# A minibinder against UPF0102 protein P9303_16141

The target is UPF0102 protein P9303_16141 from Prochlorococcus marinus: MMESTRKGCWGEERVLRLLRRRGWQLVSQRWSCRYGELDLVLEKQQRLLVVEVKSRRSRGLDLWGLSAFNKGKQLRLKRAIGCWLATHPYFAEHSLELVLALVPLPPSRNTLDWIRIDDLDIDAAD

The starting minibinder is: QISFDGEEAIIPGDPKKLKTVVEDFLSYFDIDYKVEKLKNGVKVVVPEDDHDLLAYYVAIFAN

The two are predicted to dock like this:
Amino acid sequence: MMESTRKGCWGEERVLRLLRRRGWQLVSQRWSCRYGELDLVLEKQQRLLVVEVKSRRSRGLDLWGLSAFNKGKQLRLKRAIGCWLATHPYFAEHSLELVLALVPLPPSRNTLDWIRIDDLDIDAAD
Amino acid sequence: QISFDGEEAIIPGDPKKLKTVVEDFLSYFDIDYKVEKLKNGVKVVVPEDDHDLLAYYVAIFAN
């Protein structure tokens, strides 16, 4: 809890500011339930965007960046998203996108890397 | 120790070091403002909503 707050503070703020400039509005930040946690949930018109933020120390491909987003993590995110939607019924009809943001730690001038996670429905059905 | 007047922030300390720290902050968060050196600090224009974040960043990175 304290550890994730410190790591995610700079990167999450950077992502949030970037998305707000693109018209996204923050709905939830560091939301949790018994099944998992969601870093950022944003809304723009009839679209929901769930962003998982991973901080990195360097610009290159982080060995842990992509491998750390394994099937188990995706399943926990899917459950947490289900929980979130159950407690936020206003958004039930919004289209949902899940992305992973790879964000350098400050100070840094490097850009973010974005990875869409459209495969979440492979094992999502029930 | 940082004083705020509207959107203006005055940060006391070494002007050269603080200018670098504040410019890194502005670049990291993509804020298009300028930093002005003062005799004993720096002045920067930052939206009021960003004052707490700026203060926290300076506390962490200005040492």
């Amino acid at each position: 809890m304290m550890e994730s707050t410190r790591k995610g503070c700079w990167g999450e703020e950077r992502v949030l500011r970037l998305l707000r400039r693109r018209g996204w509005q923050l709905v939830s930040q560091r939301w949790s339930c018994r099944y998992g946690e969601l870093d950022l949930v944003l809304e723009k018109q009839q679209r929901l965007l769930v962003v998982e933020v991973k901080s990195r120390r360097s610009r290159g491909l982080d060995l842990w960046g992509l491998s750390a987003f394994n099937k188990g993590k995706q399943l926990r995110l899917k459950r947490a998203i289900g929980c979130w939607l159950a407690t936020h019924p206003y958004f039930a009809e919004h289209s949902l996108e899940l992305v992973l943001a790879l964000v350098p730690l400050p100070p840094s001038r490097n850009t973010l890397d974005w990875i869409r996670i459209d495969d979440l429905d492979i094992d999502a059905a029930d | 120790q940082i004083s705020f007047d509207g959107e203006e922030a005055i940060i006391p300390g070494d002007p050269k070091k603080l200018k670098t720290v504040v410019e890194d902050f502005l670049s990291y968060f993509d804020i298009d403002y300028k930093v002005e050196k003062l005799k004993n600090g720096v002045k920067v224009v930052v939206p009021e909503d960003d004052h707490d974040l700026l203060a926290y960043y300076v506390a962490i990175f200005a040492n």

All structures and binding effects described here, however plausible, are computed predictions rather than measurements.

## Binder residues facing the target helix

The first round changes binder phenylalanine 29 to glutamate and leucine 53 to isoleucine. Phe29, on the first helix, lies against target Trp10, Glu13, Arg14 and Arg17, with a backbone hydrogen bond to Arg21. Leu53, on the second helix, meets target Trp10 and Glu13. Predicted binding is diminished, so the starting design remains the baseline, the best design so far. No reliable pose emerges. Replacing a ring with a carboxylate near target Glu13 is plausibly costly, but the two changes cannot be separated.

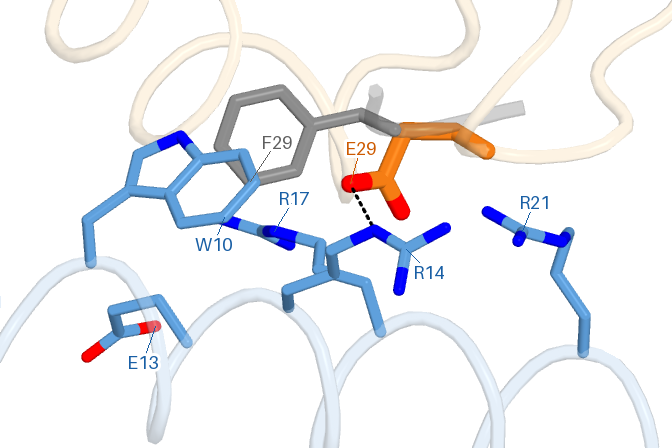
Phenylalanine 29 to glutamate, with the old side chain gray, the new one orange, and target Trp10, Glu13, Arg14, Arg17 and Arg21 blue. The close-ups each come from a single predicted structure, whose polar contacts are dashed; the text counts only contacts that most of the models share.

Next come aspartate 24 to asparagine and leucine 53 to glutamine. Binder Asp24 rests on target Pro107, while Leu53 sits against target Trp10 and Glu13. According to the prediction, this variant binds worse than the baseline. Its placement is uncertain. A polar amide may cover the tryptophan less well than leucine does, though either change could be responsible.

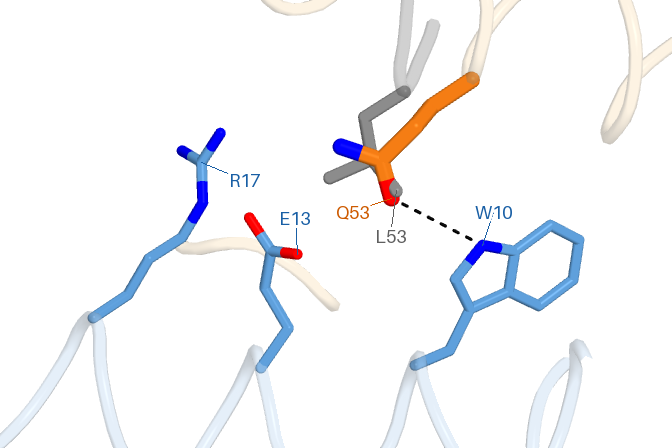
Leucine 53 to glutamine, beside target Trp10, Glu13 and Arg17.

## Between the target helix and its proline-rich loop

Round three changes tyrosine 28 to phenylalanine. Binder Tyr28 nestles among target Trp10, Arg14 and Pro106, makes a backbone hydrogen bond to Arg14, and hydrogen-bonds to the backbone of Pro104. The change leaves the modelled hold on the target looser, with no well-defined pose. Only the hydroxyl is removed, which suggests that its bond to the loop matters.

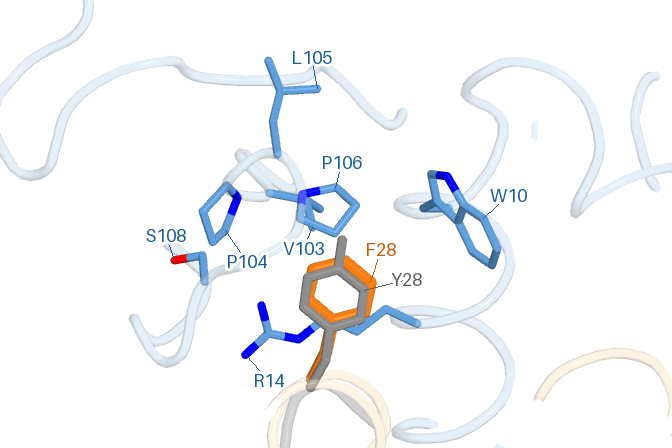
Tyrosine 28 to phenylalanine, with target Trp10, Arg14, Pro104 and Pro106.

Round four changes the same tyrosine 28 to histidine, between target Trp10 and Pro106. Modelling suggests that the binder loses affinity, and it cannot be placed reliably. Histidine can donate a hydrogen bond, but is probably too short to reach target Pro104 as tyrosine does.

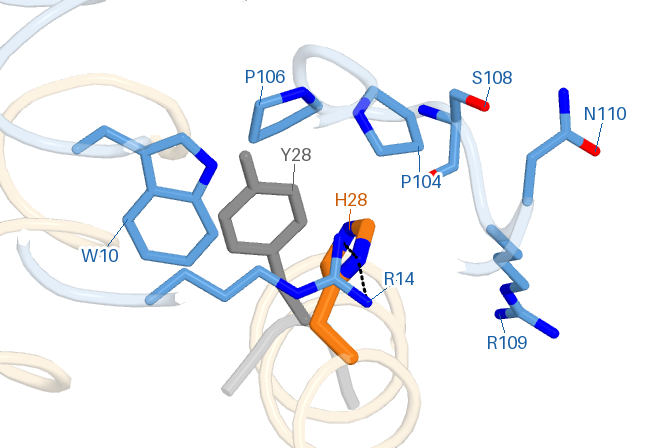
Tyrosine 28 to histidine, among target Trp10, Arg14, Pro104, Pro106 and Ser108.

On the binder's second helix, changing tyrosine 57 to arginine replaces another ring touching target Trp10 and Pro106. Computed binding is diminished, and the pose is unresolved. A flexible, charged chain is likely a poor substitute against these nonpolar rings.

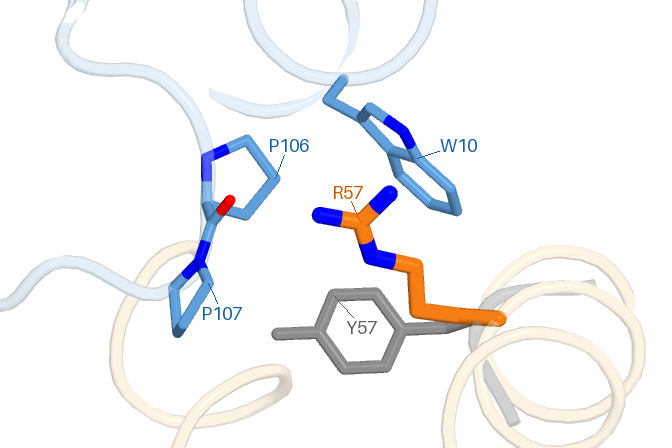
Tyrosine 57 to arginine, laid onto the earlier design's pose, with target Trp10, Pro106 and Pro107.

## The binder's first helix and adjoining loop

Round six changes aspartate 24 to glutamate, at the contact with target Pro107. The variant is predicted to bind worse than the baseline and has no dependable pose. Since the charge is kept, side-chain length or shape may matter here.

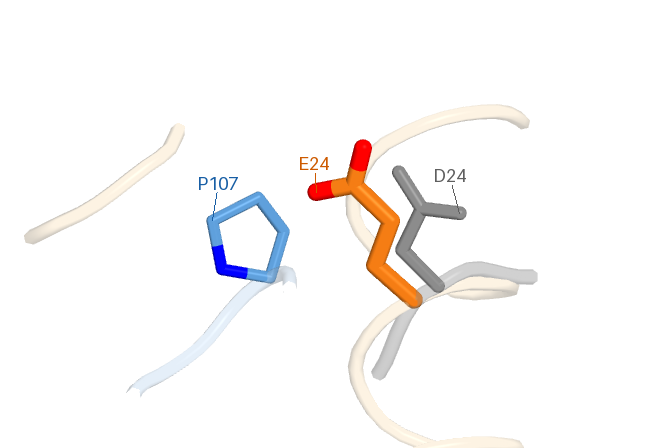
Aspartate 24 to glutamate, next to target Pro107.

Round seven changes aspartate 30 to proline. This binder loop residue holds target Arg21 through a salt bridge and a backbone hydrogen bond. Proline leaves the predicted grip looser. The new arrangement is uncertain, but proline removes the charge and restricts the backbone, and either could contribute.

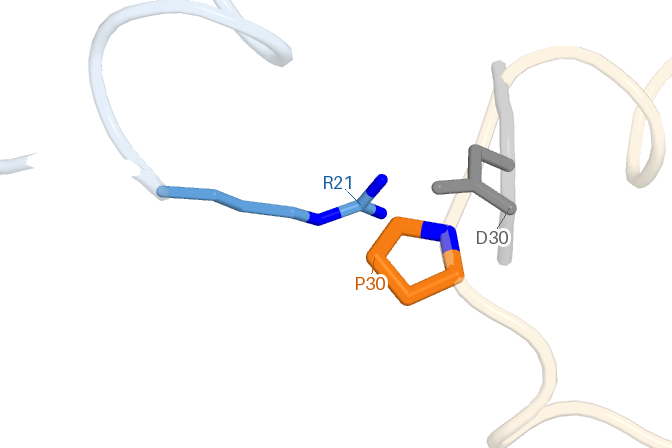
Aspartate 30 to proline, superimposed on the earlier design's pose beside target Arg21.

Round eight changes tyrosine 28 to tryptophan, again replacing the ring that links target Trp10 to the Pro104 backbone. Modelling suggests a loss of affinity, without a settled pose. The indole is bulkier and holds its hydrogen-bond donor elsewhere, so aromatic character alone seems insufficient.

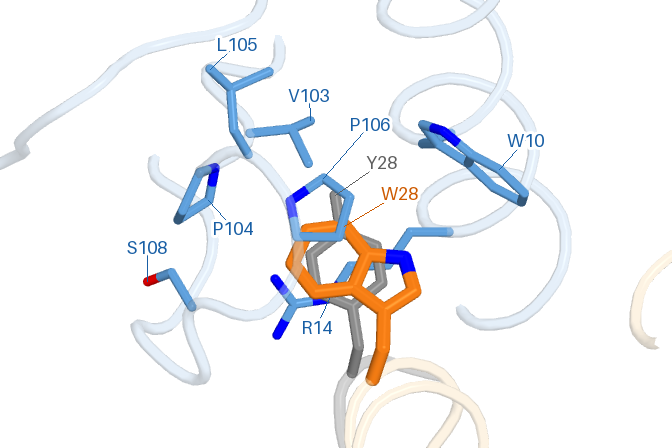
Tyrosine 28 to tryptophan, with target Trp10, Arg14, Pro104 and Pro106.

## Around target Trp10 and Glu13

Round nine changes tyrosine 56 to arginine, on the binder's second helix, where the tyrosine leans on target Trp10. Predicted binding is enhanced, and this variant becomes the baseline. Arg56 forms a salt bridge with target Glu13, the likely source of the gain, since tyrosine offers that carboxylate no countercharge.

Other contacts shift too. Binder Ile60 now meets target Trp10, the backbone hydrogen bond of binder Phe29 moves from target Arg21 to Arg17, and binder Phe61 loses touch with target Pro107. The contrast with position 57 suggests that arginine pays off where it can reach an acidic partner.

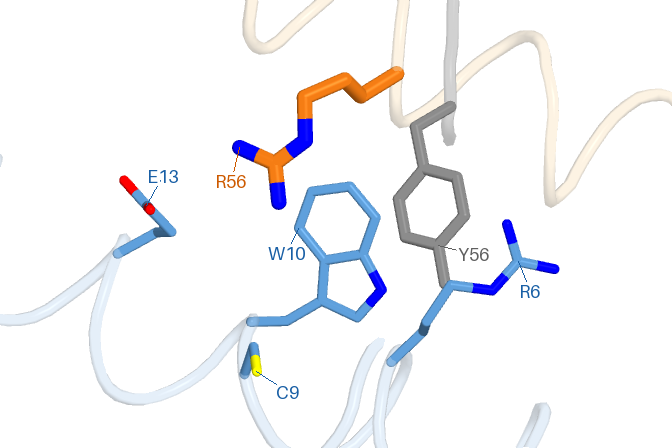
Tyrosine 56 to arginine, near target Arg6, Cys9, Trp10 and Glu13.

With Arg56 carried forward, round ten changes phenylalanine 29 to isoleucine. The ring spans target Trp10, Glu13, Arg14 and Arg17. According to the prediction, the variant binds far worse than the baseline, and no convincing pose is found. Isoleucine is hydrophobic too, so the site probably needs a broad, flat surface, which the earlier glutamate also lacks.

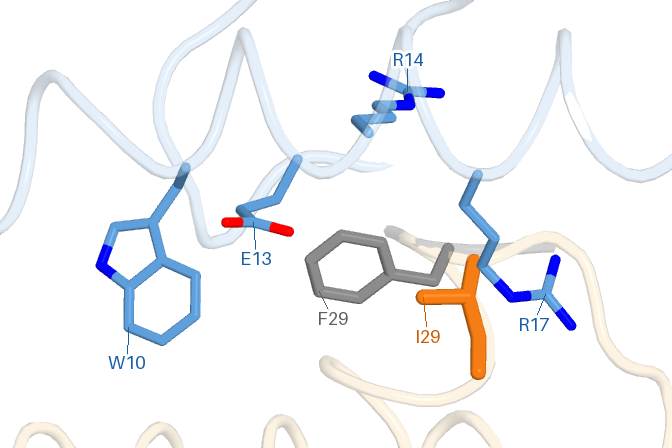
Phenylalanine 29 to isoleucine, overlaid on the earlier design's pose, with target Trp10, Glu13, Arg14 and Arg17.

## Along the target loop

Round eleven changes serine 27 to alanine and tyrosine 33 to alanine. Binder Ser27, on the first helix, touches and hydrogen-bonds to target Arg109, whereas Tyr33, in a binder loop, makes no persistent target contact. The pair leaves the computed hold tighter, and both changes join the baseline. Ala27 still touches Arg109 without the hydrogen bond, and Ala33 gains no steady contact, so the contacts do not explain the result. Alanine may stabilize the helix, but neither change can be credited alone.

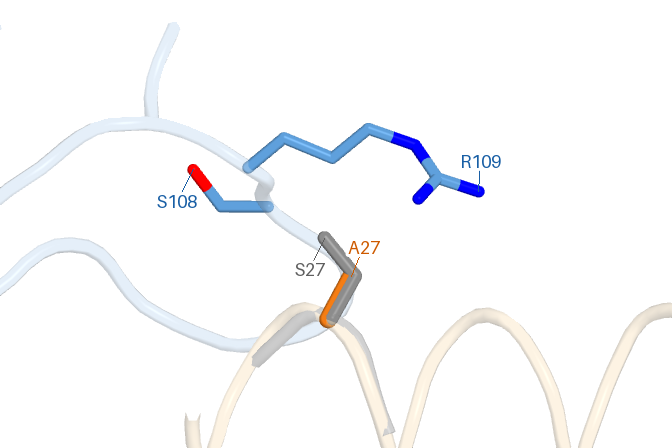
Serine 27 to alanine, beside target Ser108 and Arg109.

Round twelve changes aspartate 24 to isoleucine, opposite target Pro107. Modelling suggests a large loss of affinity, with the binder's position left uncertain. A hydrophobic residue might seem suited to proline, yet glutamate, isoleucine and the double variant containing asparagine all fall short. Aspartate's particular geometry and charge may be preferred, although this contact does not reveal why.

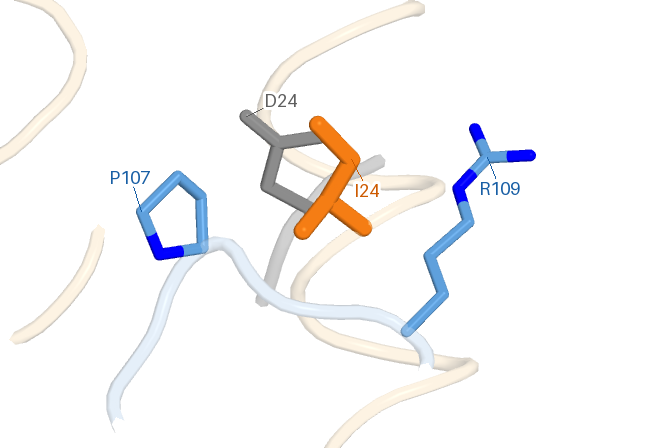
Aspartate 24 to isoleucine, with target Pro107 and Arg109.

Round thirteen changes tyrosine 28 to glutamine. In this baseline the tyrosine touches target Trp10, Arg14, Pro104, Leu105, Pro106 and Ser108, and keeps its hydrogen bonds. Predicted binding is sharply diminished, and no trustworthy pose remains. Together with the other substitutions here, this suggests that the site needs both a ring and a precisely placed hydroxyl.

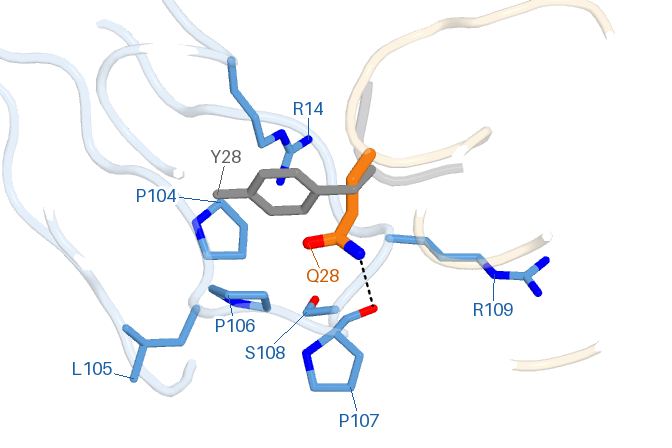
Tyrosine 28 to glutamine, with target Arg14 and the loop from Pro104 to Arg109.

## Beside target Trp10 and Arg109

Round fourteen changes isoleucine 60 to glutamate, where the binder's second helix rests against target Trp10. The variant is predicted to bind better than the baseline and replaces it. Glu60 keeps the packing and adds a hydrogen bond to Trp10. Its methylenes probably lie against the ring while its carboxylate accepts a bond from the indole NH, which isoleucine cannot do.

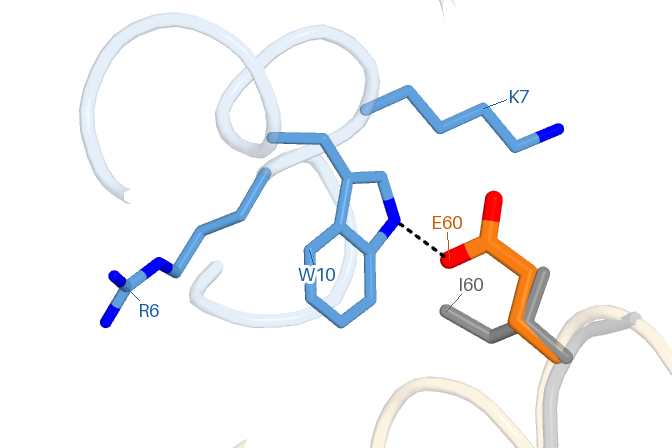
Isoleucine 60 to glutamate, near target Arg6, Lys7 and Trp10.

Round fifteen changes alanine 27 to asparagine, at the contact with target Arg109. This leaves the predicted hold about as it was, and the baseline keeps alanine. Asn27 touches the same arginine, suggesting room for a somewhat larger neutral side chain but little benefit from one.

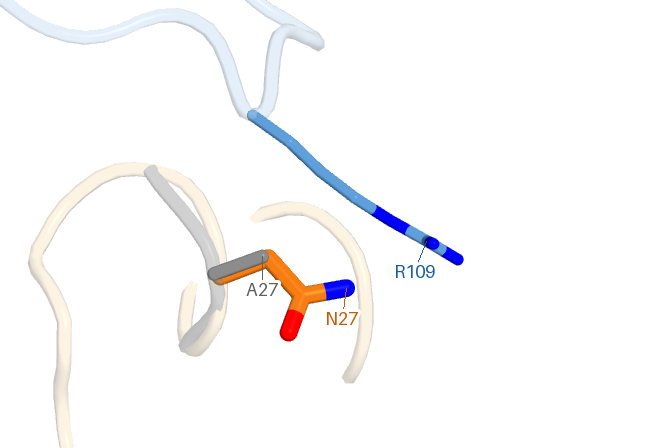
Alanine 27 to asparagine, beside target Arg109.

Round sixteen changes alanine 27 to arginine, again replacing the methyl against target Arg109. Modelling suggests that the binder loses affinity, so alanine stays. Arg27 still touches Arg109, and binder Tyr28 picks up a contact with target Leu105, but repulsion between the neighbouring positive charges probably outweighs that packing.

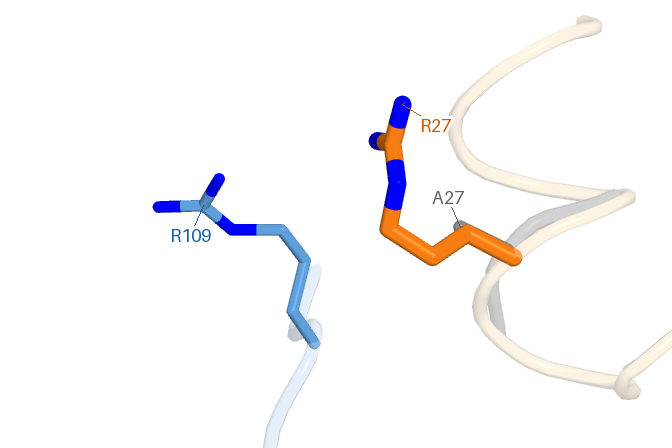
Alanine 27 to arginine, beside target Arg109.

## The whole interface

The best design is the baseline from round fourteen, carrying serine 27 to alanine, tyrosine 33 to alanine, tyrosine 56 to arginine and isoleucine 60 to glutamate. It is predicted to bind far better than the start, with a confidently modelled interface.

Its sequence is: QISFDGEEAIIPGDPKKLKTVVEDFLAYFDIDAKVEKLKNGVKVVVPEDDHDLLARYVAEFAN

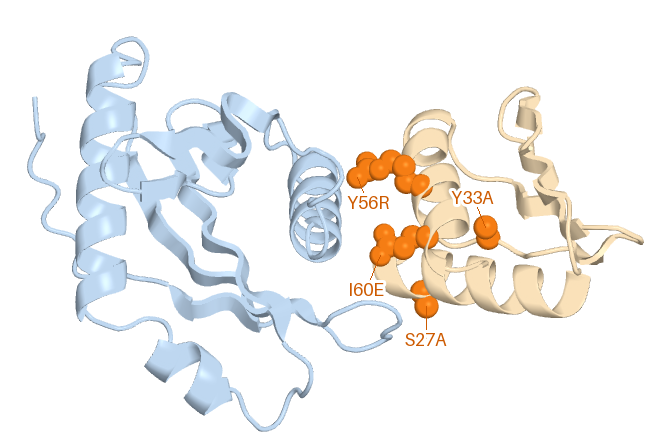
The whole final complex, with the target pale blue, the binder pale orange, and side chains that differ from the start as orange spheres.

The predictions favor a binder that surrounds target Trp10 with Tyr28, Phe29, Leu53, Tyr57 and Phe61, with the rings at 28, 57 and 61 also reaching target Pro106. Position 28 appears to need tyrosine, for its ring and its bond to the target Pro104 backbone, and position 29 a flat aromatic face. Around this core they favor matched polar partners: binder Arg56 for target Glu13, and binder Glu60 for the indole of Trp10. Binder Asp50 also pairs with target Arg17, though like Phe61 it is never varied.

Elsewhere on the binder, the predictions favor keeping aspartate at 24 and a small or modest neutral residue at 27. They argue against giving up the rings at 28, 29 or 57, putting proline at 30, or setting a positive charge beside target Arg109.